Side-chain replacements in a minibinder against a CheW-like domain

The binder covered the exposed edge of a β-strand and the neighbouring surface of a CheW-like domain-containing protein from Hyphomicrobiales, an area with both nonpolar and charged side chains. All structures and changes in binding described here were computed, not measured.

Target sequence: MDSVSSLLVFVVTINGETFGLPIEHVRTVFRVIDVTPVPLAPPYVVGLINLRGKILTAVSLRQRLGLPTDTVNNAFAVCLKYEDEDFALIVDTVRDVVEVREADRLPASPHIADARAQLTLSIYRQGETLLPVLDIAKTVLAGTAAQAA

Starting binder sequence (71 residues): RRRRRRVREASPDDLDDDEVPNEYTLELYRDENGRYRIVHFYATVQRNGEWEEYRFPASAFGELASRRLAQ

Predicted structure:
């Protein structure tokens, strides 16, 4: 049995910083056009999106990370599937798919003071940079991450 | 008789620089070891009021996403 020594992650950016999404959850990437607001939802839930008849809960990664909200429309959403539910994770940009290796995984998070540490599944070294890989459940589900602000 | 939908095999060079797809869909394959691999991805582009679907190798994804950012 060959142990899993690597995995693919889908790379996105928020505020110029890069994050990885485990590829197994990623389905579709699309431009955000029409979002139906949900007035009583948590702030990081920006509303609902109807994508070809599929209703997606739209989650703002920027707000989930506790970053300042820009009123400029986010250009992209990544459709994620988690436990038979569909979400649209709103990001600033999408980049590419990269392979990360377990050998490049860093030990225990050295900085756990902010929301990105709370949402991070693992961190991988990519050359001279770090790539935090997000925990999809904590990122898209309410009440699992610290509400830092 | 239903006509089969046309899916064109393509590379990023088959699109003009200002032709940004509205949607990308990943075609994933889970092998016997449980690893996920991207085999292809599909993108749709609207031309002359009609949607055309293209099938790209996974290696083209980064370039196409960059075009969307440049626009």

Each mutant was built from, and compared with, the best design so far, called the reference. All replacements were in the binder.

1. The L26K mutant was predicted to bind the target less avidly than the reference, here the starting design. Binder L26, in the first strand, had rested against target V26 and formed a backbone hydrogen bond with target R27. With lysine, no reliable complex was obtained. A charged side chain probably suited this nonpolar contact poorly, and leucine was retained.

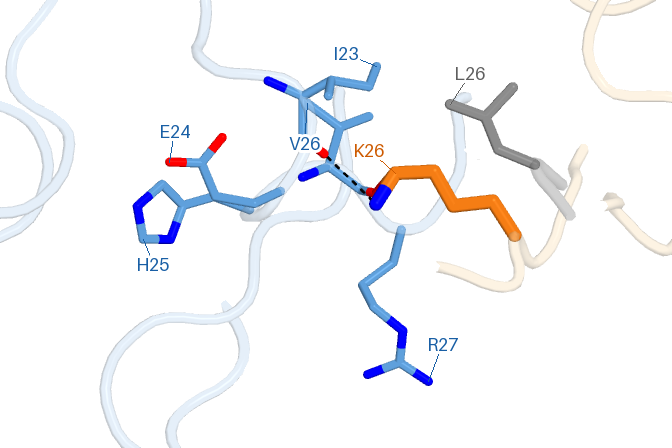
L26K is shown near target I23, E24, H25, V26 and R27, with the old side chain gray, the new one orange and target residues blue, as in all close-ups. Only one of the repeated predictions is pictured each time, with dashes for its possible hydrogen bonds; only those that persist from model to model count as bonds in the text.

2. The predicted affinity of T25E/Y36L was higher than that of the reference. In the first strand, binder T25 had hydrogen-bonded to target T28, whereas glutamate simply lay against it. In the third strand, binder Y36 had contacted target E24, and leucine reached target I23 as well, a pairing that suits an aliphatic side chain. Binder L26 gained contact with target F10 but lost its backbone bond to target R27. This comparison could not separate the two replacements, and both were carried forward as the new reference.

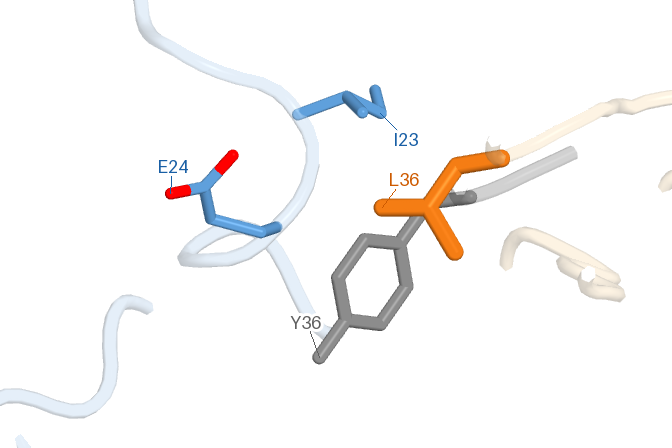
Y36L is shown with target I23 and E24.

3. With L36Y, modelled engagement of the target faded sharply. Restoring tyrosine in place of the leucine that lay against target I23 and E24 left no dependable binding pose. Because E25 was still present, the preceding gain appeared to require L36, which was kept. The starting design had accommodated tyrosine, however, so the contacts did not explain the size of the loss.

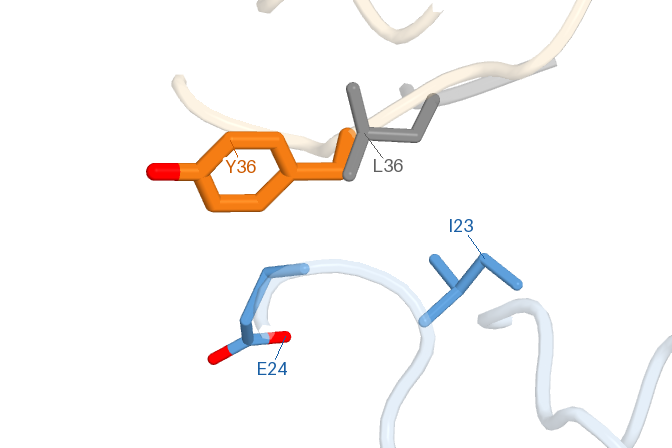
L36Y is shown with target I23 and E24.

4. For L36S, the affinity prediction was a steep decline from the reference. Serine, small and polar, offered little to replace the packing of leucine against target I23 and E24, and the complex could not be modelled with confidence. Together with the tyrosine result, this suggested a preference for a medium-sized aliphatic residue at this position. The reference was unchanged.

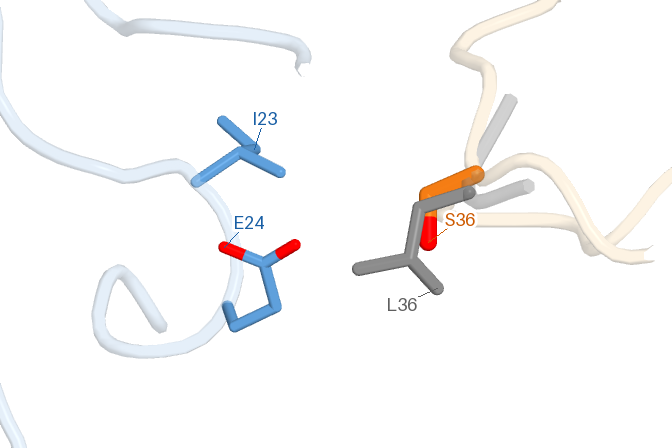
L36S is shown with target I23 and E24.

5. According to the model, R68I probably lowered affinity considerably. Binder R68, in the loop after the helix, had lain against target F76, and the mutant had no well-defined placement. Arginine can lay its long chain and flat, charged tip against an aromatic ring, which the shorter, branched isoleucine may have been unable to reach. Arginine was retained.

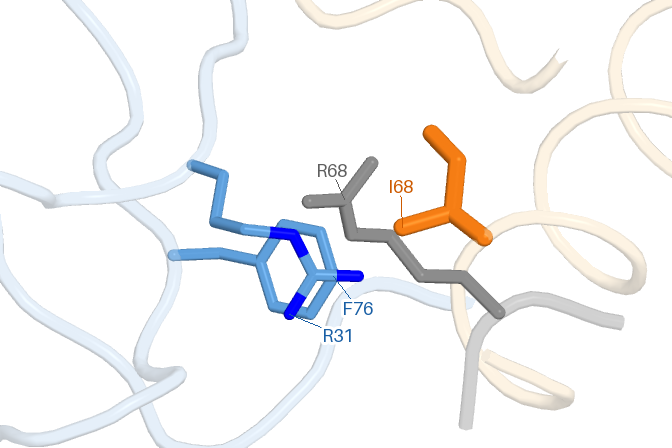
R68I is shown with target R31 and F76.

6. N22Q/G62S strengthened predicted binding. Binder N22, in the first strand, had formed a backbone hydrogen bond with target R31. Glutamine preserved it, added a hydrogen bond to the backbone of R31 and packed against that residue, perhaps through its greater reach. In the helix, binder G62 had only grazed target R95 and D96, whereas serine settled against D96. Binder I38 also regained an earlier contact with target V97, while binder L28 and A65 lost their packing on target I23 and V94, respectively. Neither replacement could be credited alone, and the double mutant became the reference.

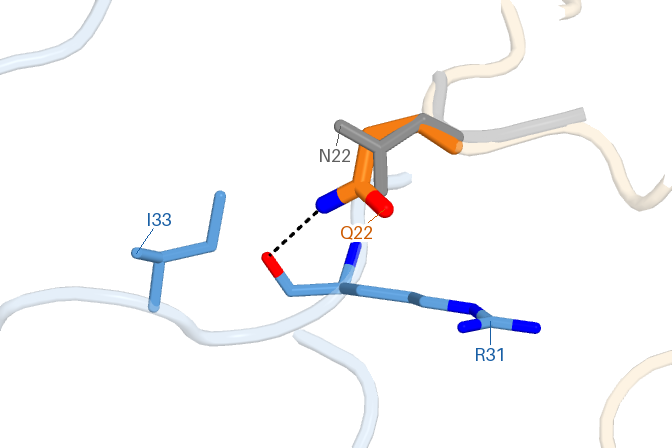
N22Q is shown with target R31 and I33.

7. The Y24K/L36F mutant was expected to bind far less avidly than the reference. Binder Y24, in the first strand, had both paired with the backbone of target V29 and packed against that residue, while binder L36 had covered target I23 and E24. No credible pose emerged for the mutant. Either a charge beside the valine or another aromatic ring at position 36 could have been responsible, and neither replacement was kept.

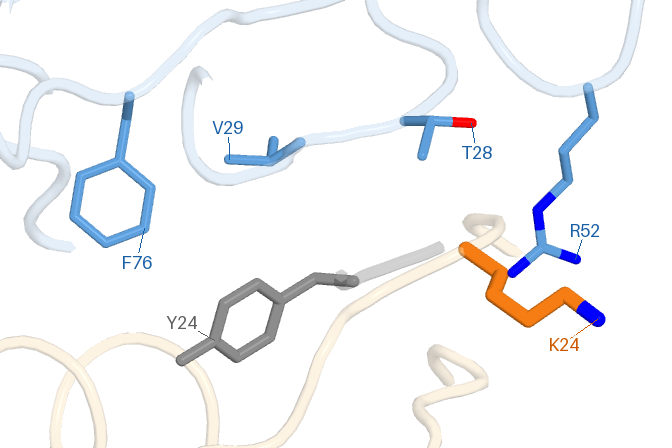
Y24K is shown laid onto the earlier design's pose, with target T28, V29, R52 and F76.

8. The computed affinity of Y24L/R35L was much lower than that of the reference. Leucine at binder position 24 maintained the backbone bond with target V29 but lost the packing that tyrosine had supplied. Binder R35, in the third strand, had only brushed target S3 and V4, and leucine there made no lasting contact. Binder F61 also lost contact with target V94. Nonpolar character alone thus seemed insufficient to replace the tyrosine ring, although R35L may have contributed. The mutant was discarded.

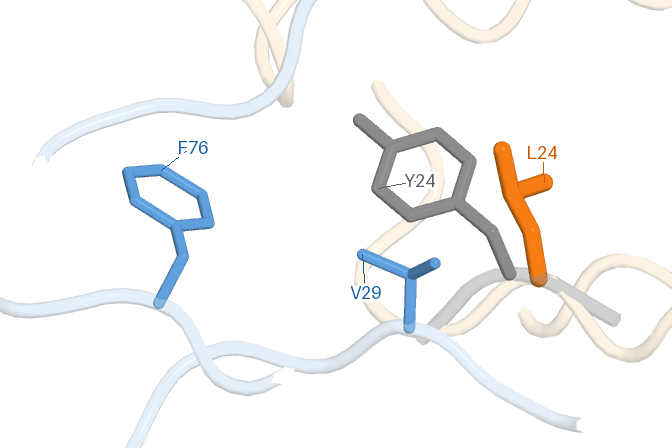
Y24L is shown with target V29 and F76.

9. Engagement of the target likely fell steeply with S62P, according to the prediction. Binder S62 had sat against target D96, and with proline the binder could not be placed reliably. Proline lacks a backbone amide hydrogen and restricts the chain, so it may have distorted the helix that also presented binder F61 to the target. Serine stayed in the reference.

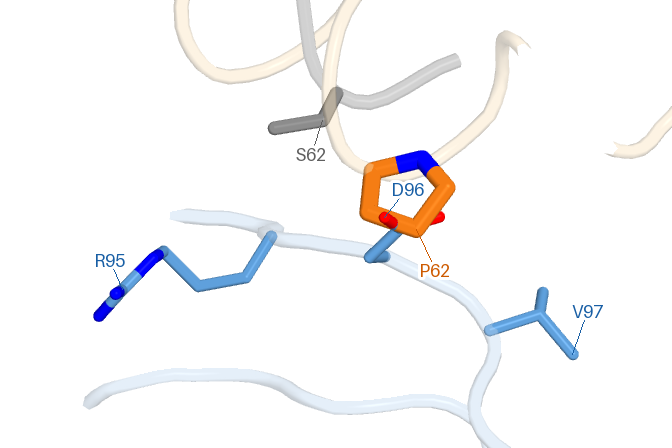
S62P is shown laid onto the earlier design's pose, with target R95, D96 and V97.

10. For Q22A, the affinity prediction was a decline from the reference. Alanine lost the hydrogen bonds and packing that binder Q22 had made with target R31, and only skimmed target V29, F30 and R31. A salt bridge to target E99 passed from binder R37 to binder R35, which also hydrogen-bonded to target S6. Since even the backbone pairing disappeared, an amide side chain may have helped to hold this end of the strand in place. Glutamine was retained.

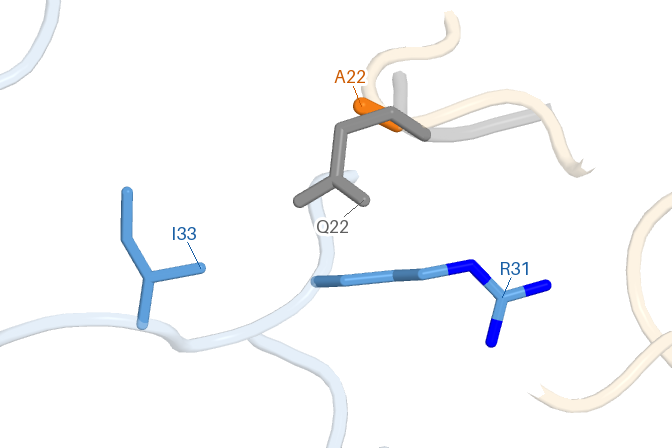
Q22A is shown with target R31 and I33.

11. According to the model, Q22P probably reduced affinity severely. No trustworthy complex remained once the glutamine that had bonded to target R31 was gone. Like alanine, proline lacked the amide side chain, but it also could not donate a backbone hydrogen bond and fits poorly in a paired strand, which may explain the larger loss. It was not adopted.

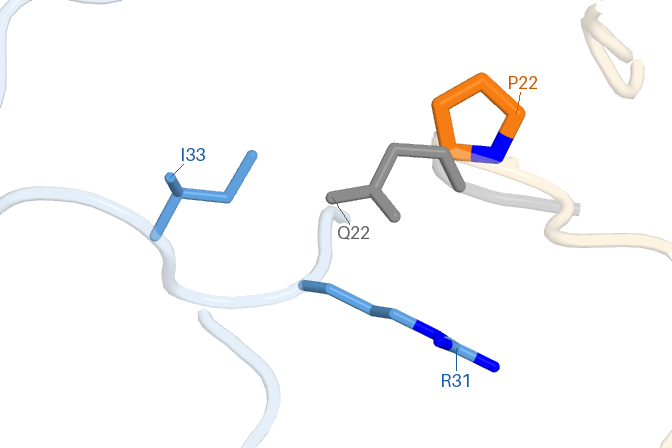
Q22P is shown laid onto the earlier design's pose, with target R31 and I33.

12. R37W/A65F greatly weakened predicted binding. Binder R37, in the third strand, had formed a salt bridge with target E99, and binder A65, in the helix, had lightly touched target F76 and V94. The mutant's position on the target was uncertain. Tryptophan removed the complementary charge and phenylalanine may have crowded the helix contact, but these effects could not be distinguished. The reference stood.

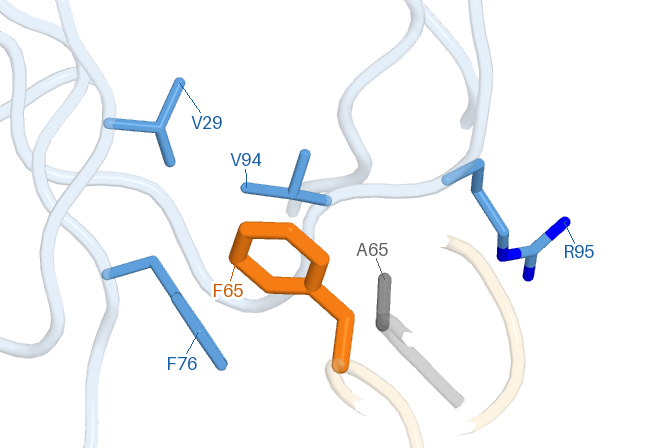
A65F is shown with target V29, F76, V94 and R95.

13. The Y24Q/T44Y mutant was predicted to bind much less avidly than the reference. Glutamine at binder position 24, like leucine, kept the backbone bond to target V29 without packing against it. In the fourth strand, tyrosine lay against target R52, which binder T44 had scarcely reached, and binder S62 gained a hydrogen bond to target D96. However, binder V20, L26 and R37 lost their contacts with target R31, F10 and E99, respectively. The gains apparently did not offset these losses, and both replacements were dropped.

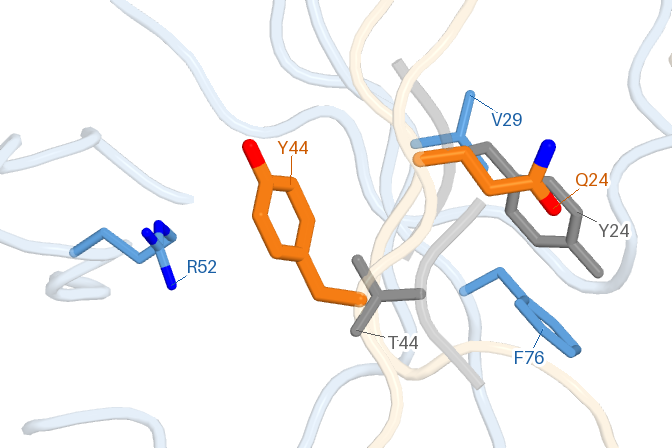
Y24Q/T44Y is shown with target V29, R52 and F76.

14. The modelled affinity of Y24R/L69M was far lower than that of the reference, and no convincing pose was found. Arginine removed the ring that had rested on target V29, whereas binder L69, in the terminal loop, had no persistent target contact in the reference. Position 24 was therefore the likelier cause. Every mutant lacking Y24 had fared much worse, although each also carried a second replacement. The reference was again kept.

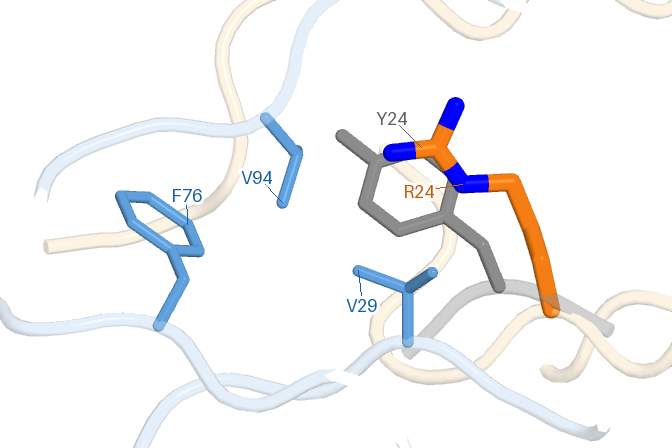
Y24R is shown with target V29, F76 and V94.

15. With E25D/F61N, computed engagement of the target fell sharply. Binder E25 had been only marginally in contact with target R27 and T28, but binder F61, in the helix, had spanned target F10, V94, R95 and D96. The mutant gave no reliable binding arrangement. Exchanging that broad ring for a small polar amide was the more plausible cause, though shortening the acidic side chain was not tested separately. Neither replacement was retained.

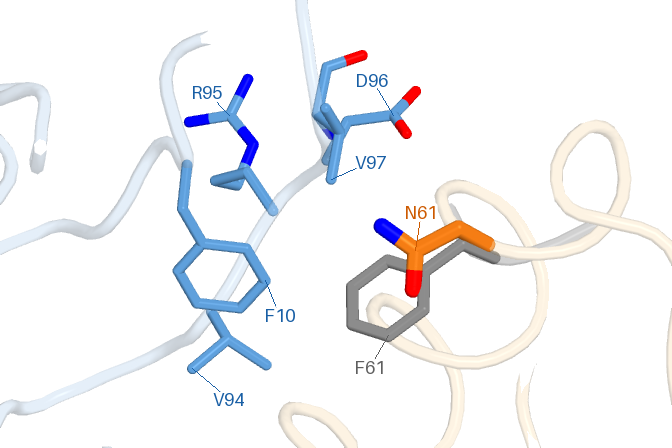
F61N is shown laid onto the earlier design's pose, with target F10, V94, R95, D96 and V97.

16. For E23I, the affinity prediction was an improvement over the reference. Binder E23, in the first strand, had lain against target T28 and F30 and formed a salt bridge with target R52. Isoleucine packed against target F30, L51 and R52, while binder E25 took over the salt bridge and binder T44 gained a hydrogen bond to R52. A branched, strand-favoring side chain thus appeared to cover the nonpolar patch without leaving the arginine unpaired. The replacement was kept.

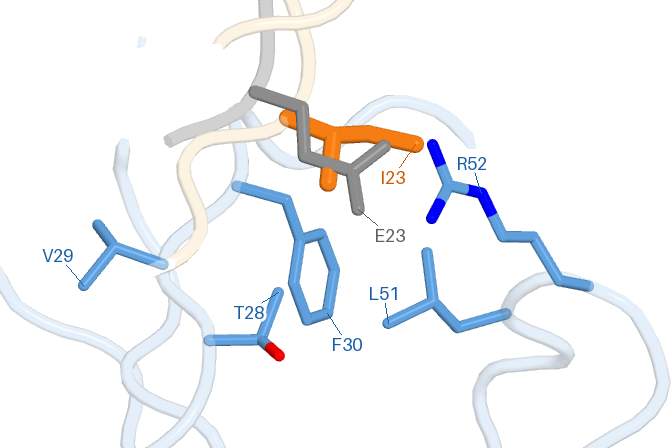
E23I is shown with target T28, V29, F30, L51 and R52.

The best design overall carried N22Q/E23I/T25E/Y36L/G62S. It was predicted to bind far better than the starting design, and its interface was modelled with confidence.

Final binder sequence: RRRRRRVREASPDDLDDDEVPQIYELELYRDENGRLRIVHFYATVQRNGEWEEYRFPASAFSELASRRLAQ

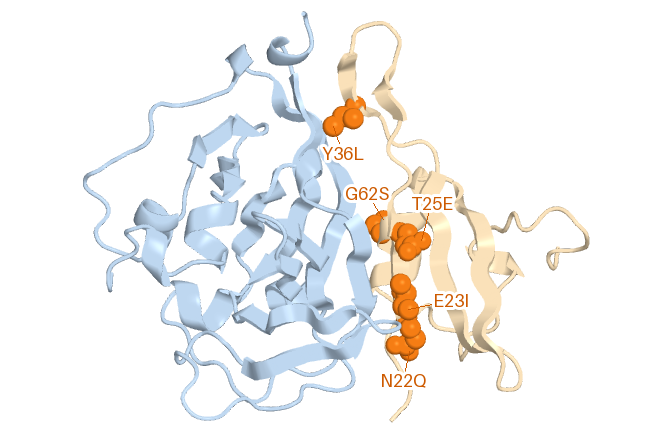
The whole final complex is shown with the target pale blue, the binder pale orange and the side chains that differ from the start as orange spheres.

For this target, the predictions favored a binder strand spanning positions 22 to 26 whose backbone paired with target R31, V29 and R27. Along it, they favored glutamine at 22, isoleucine at 23 over target F30 and L51, and leucine at 26 against target F10 and V26, with glutamate at 25 supplying a counter-charge for target R52. Beyond the strand, they favored leucine at binder position 36 against target I23 and E24, and arginine at 68. The ring of binder Y24 on target V29, the ring of binder F61 over target F10 and V94, the charge of binder R37 opposite target E99 and the small polar binder S62 beside target D96 also appeared useful, although this evidence came mostly from double mutants. The predictions disfavored proline at binder positions 22 and 62, alanine at 22, lysine at 26, tyrosine or serine at 36 and isoleucine at 68.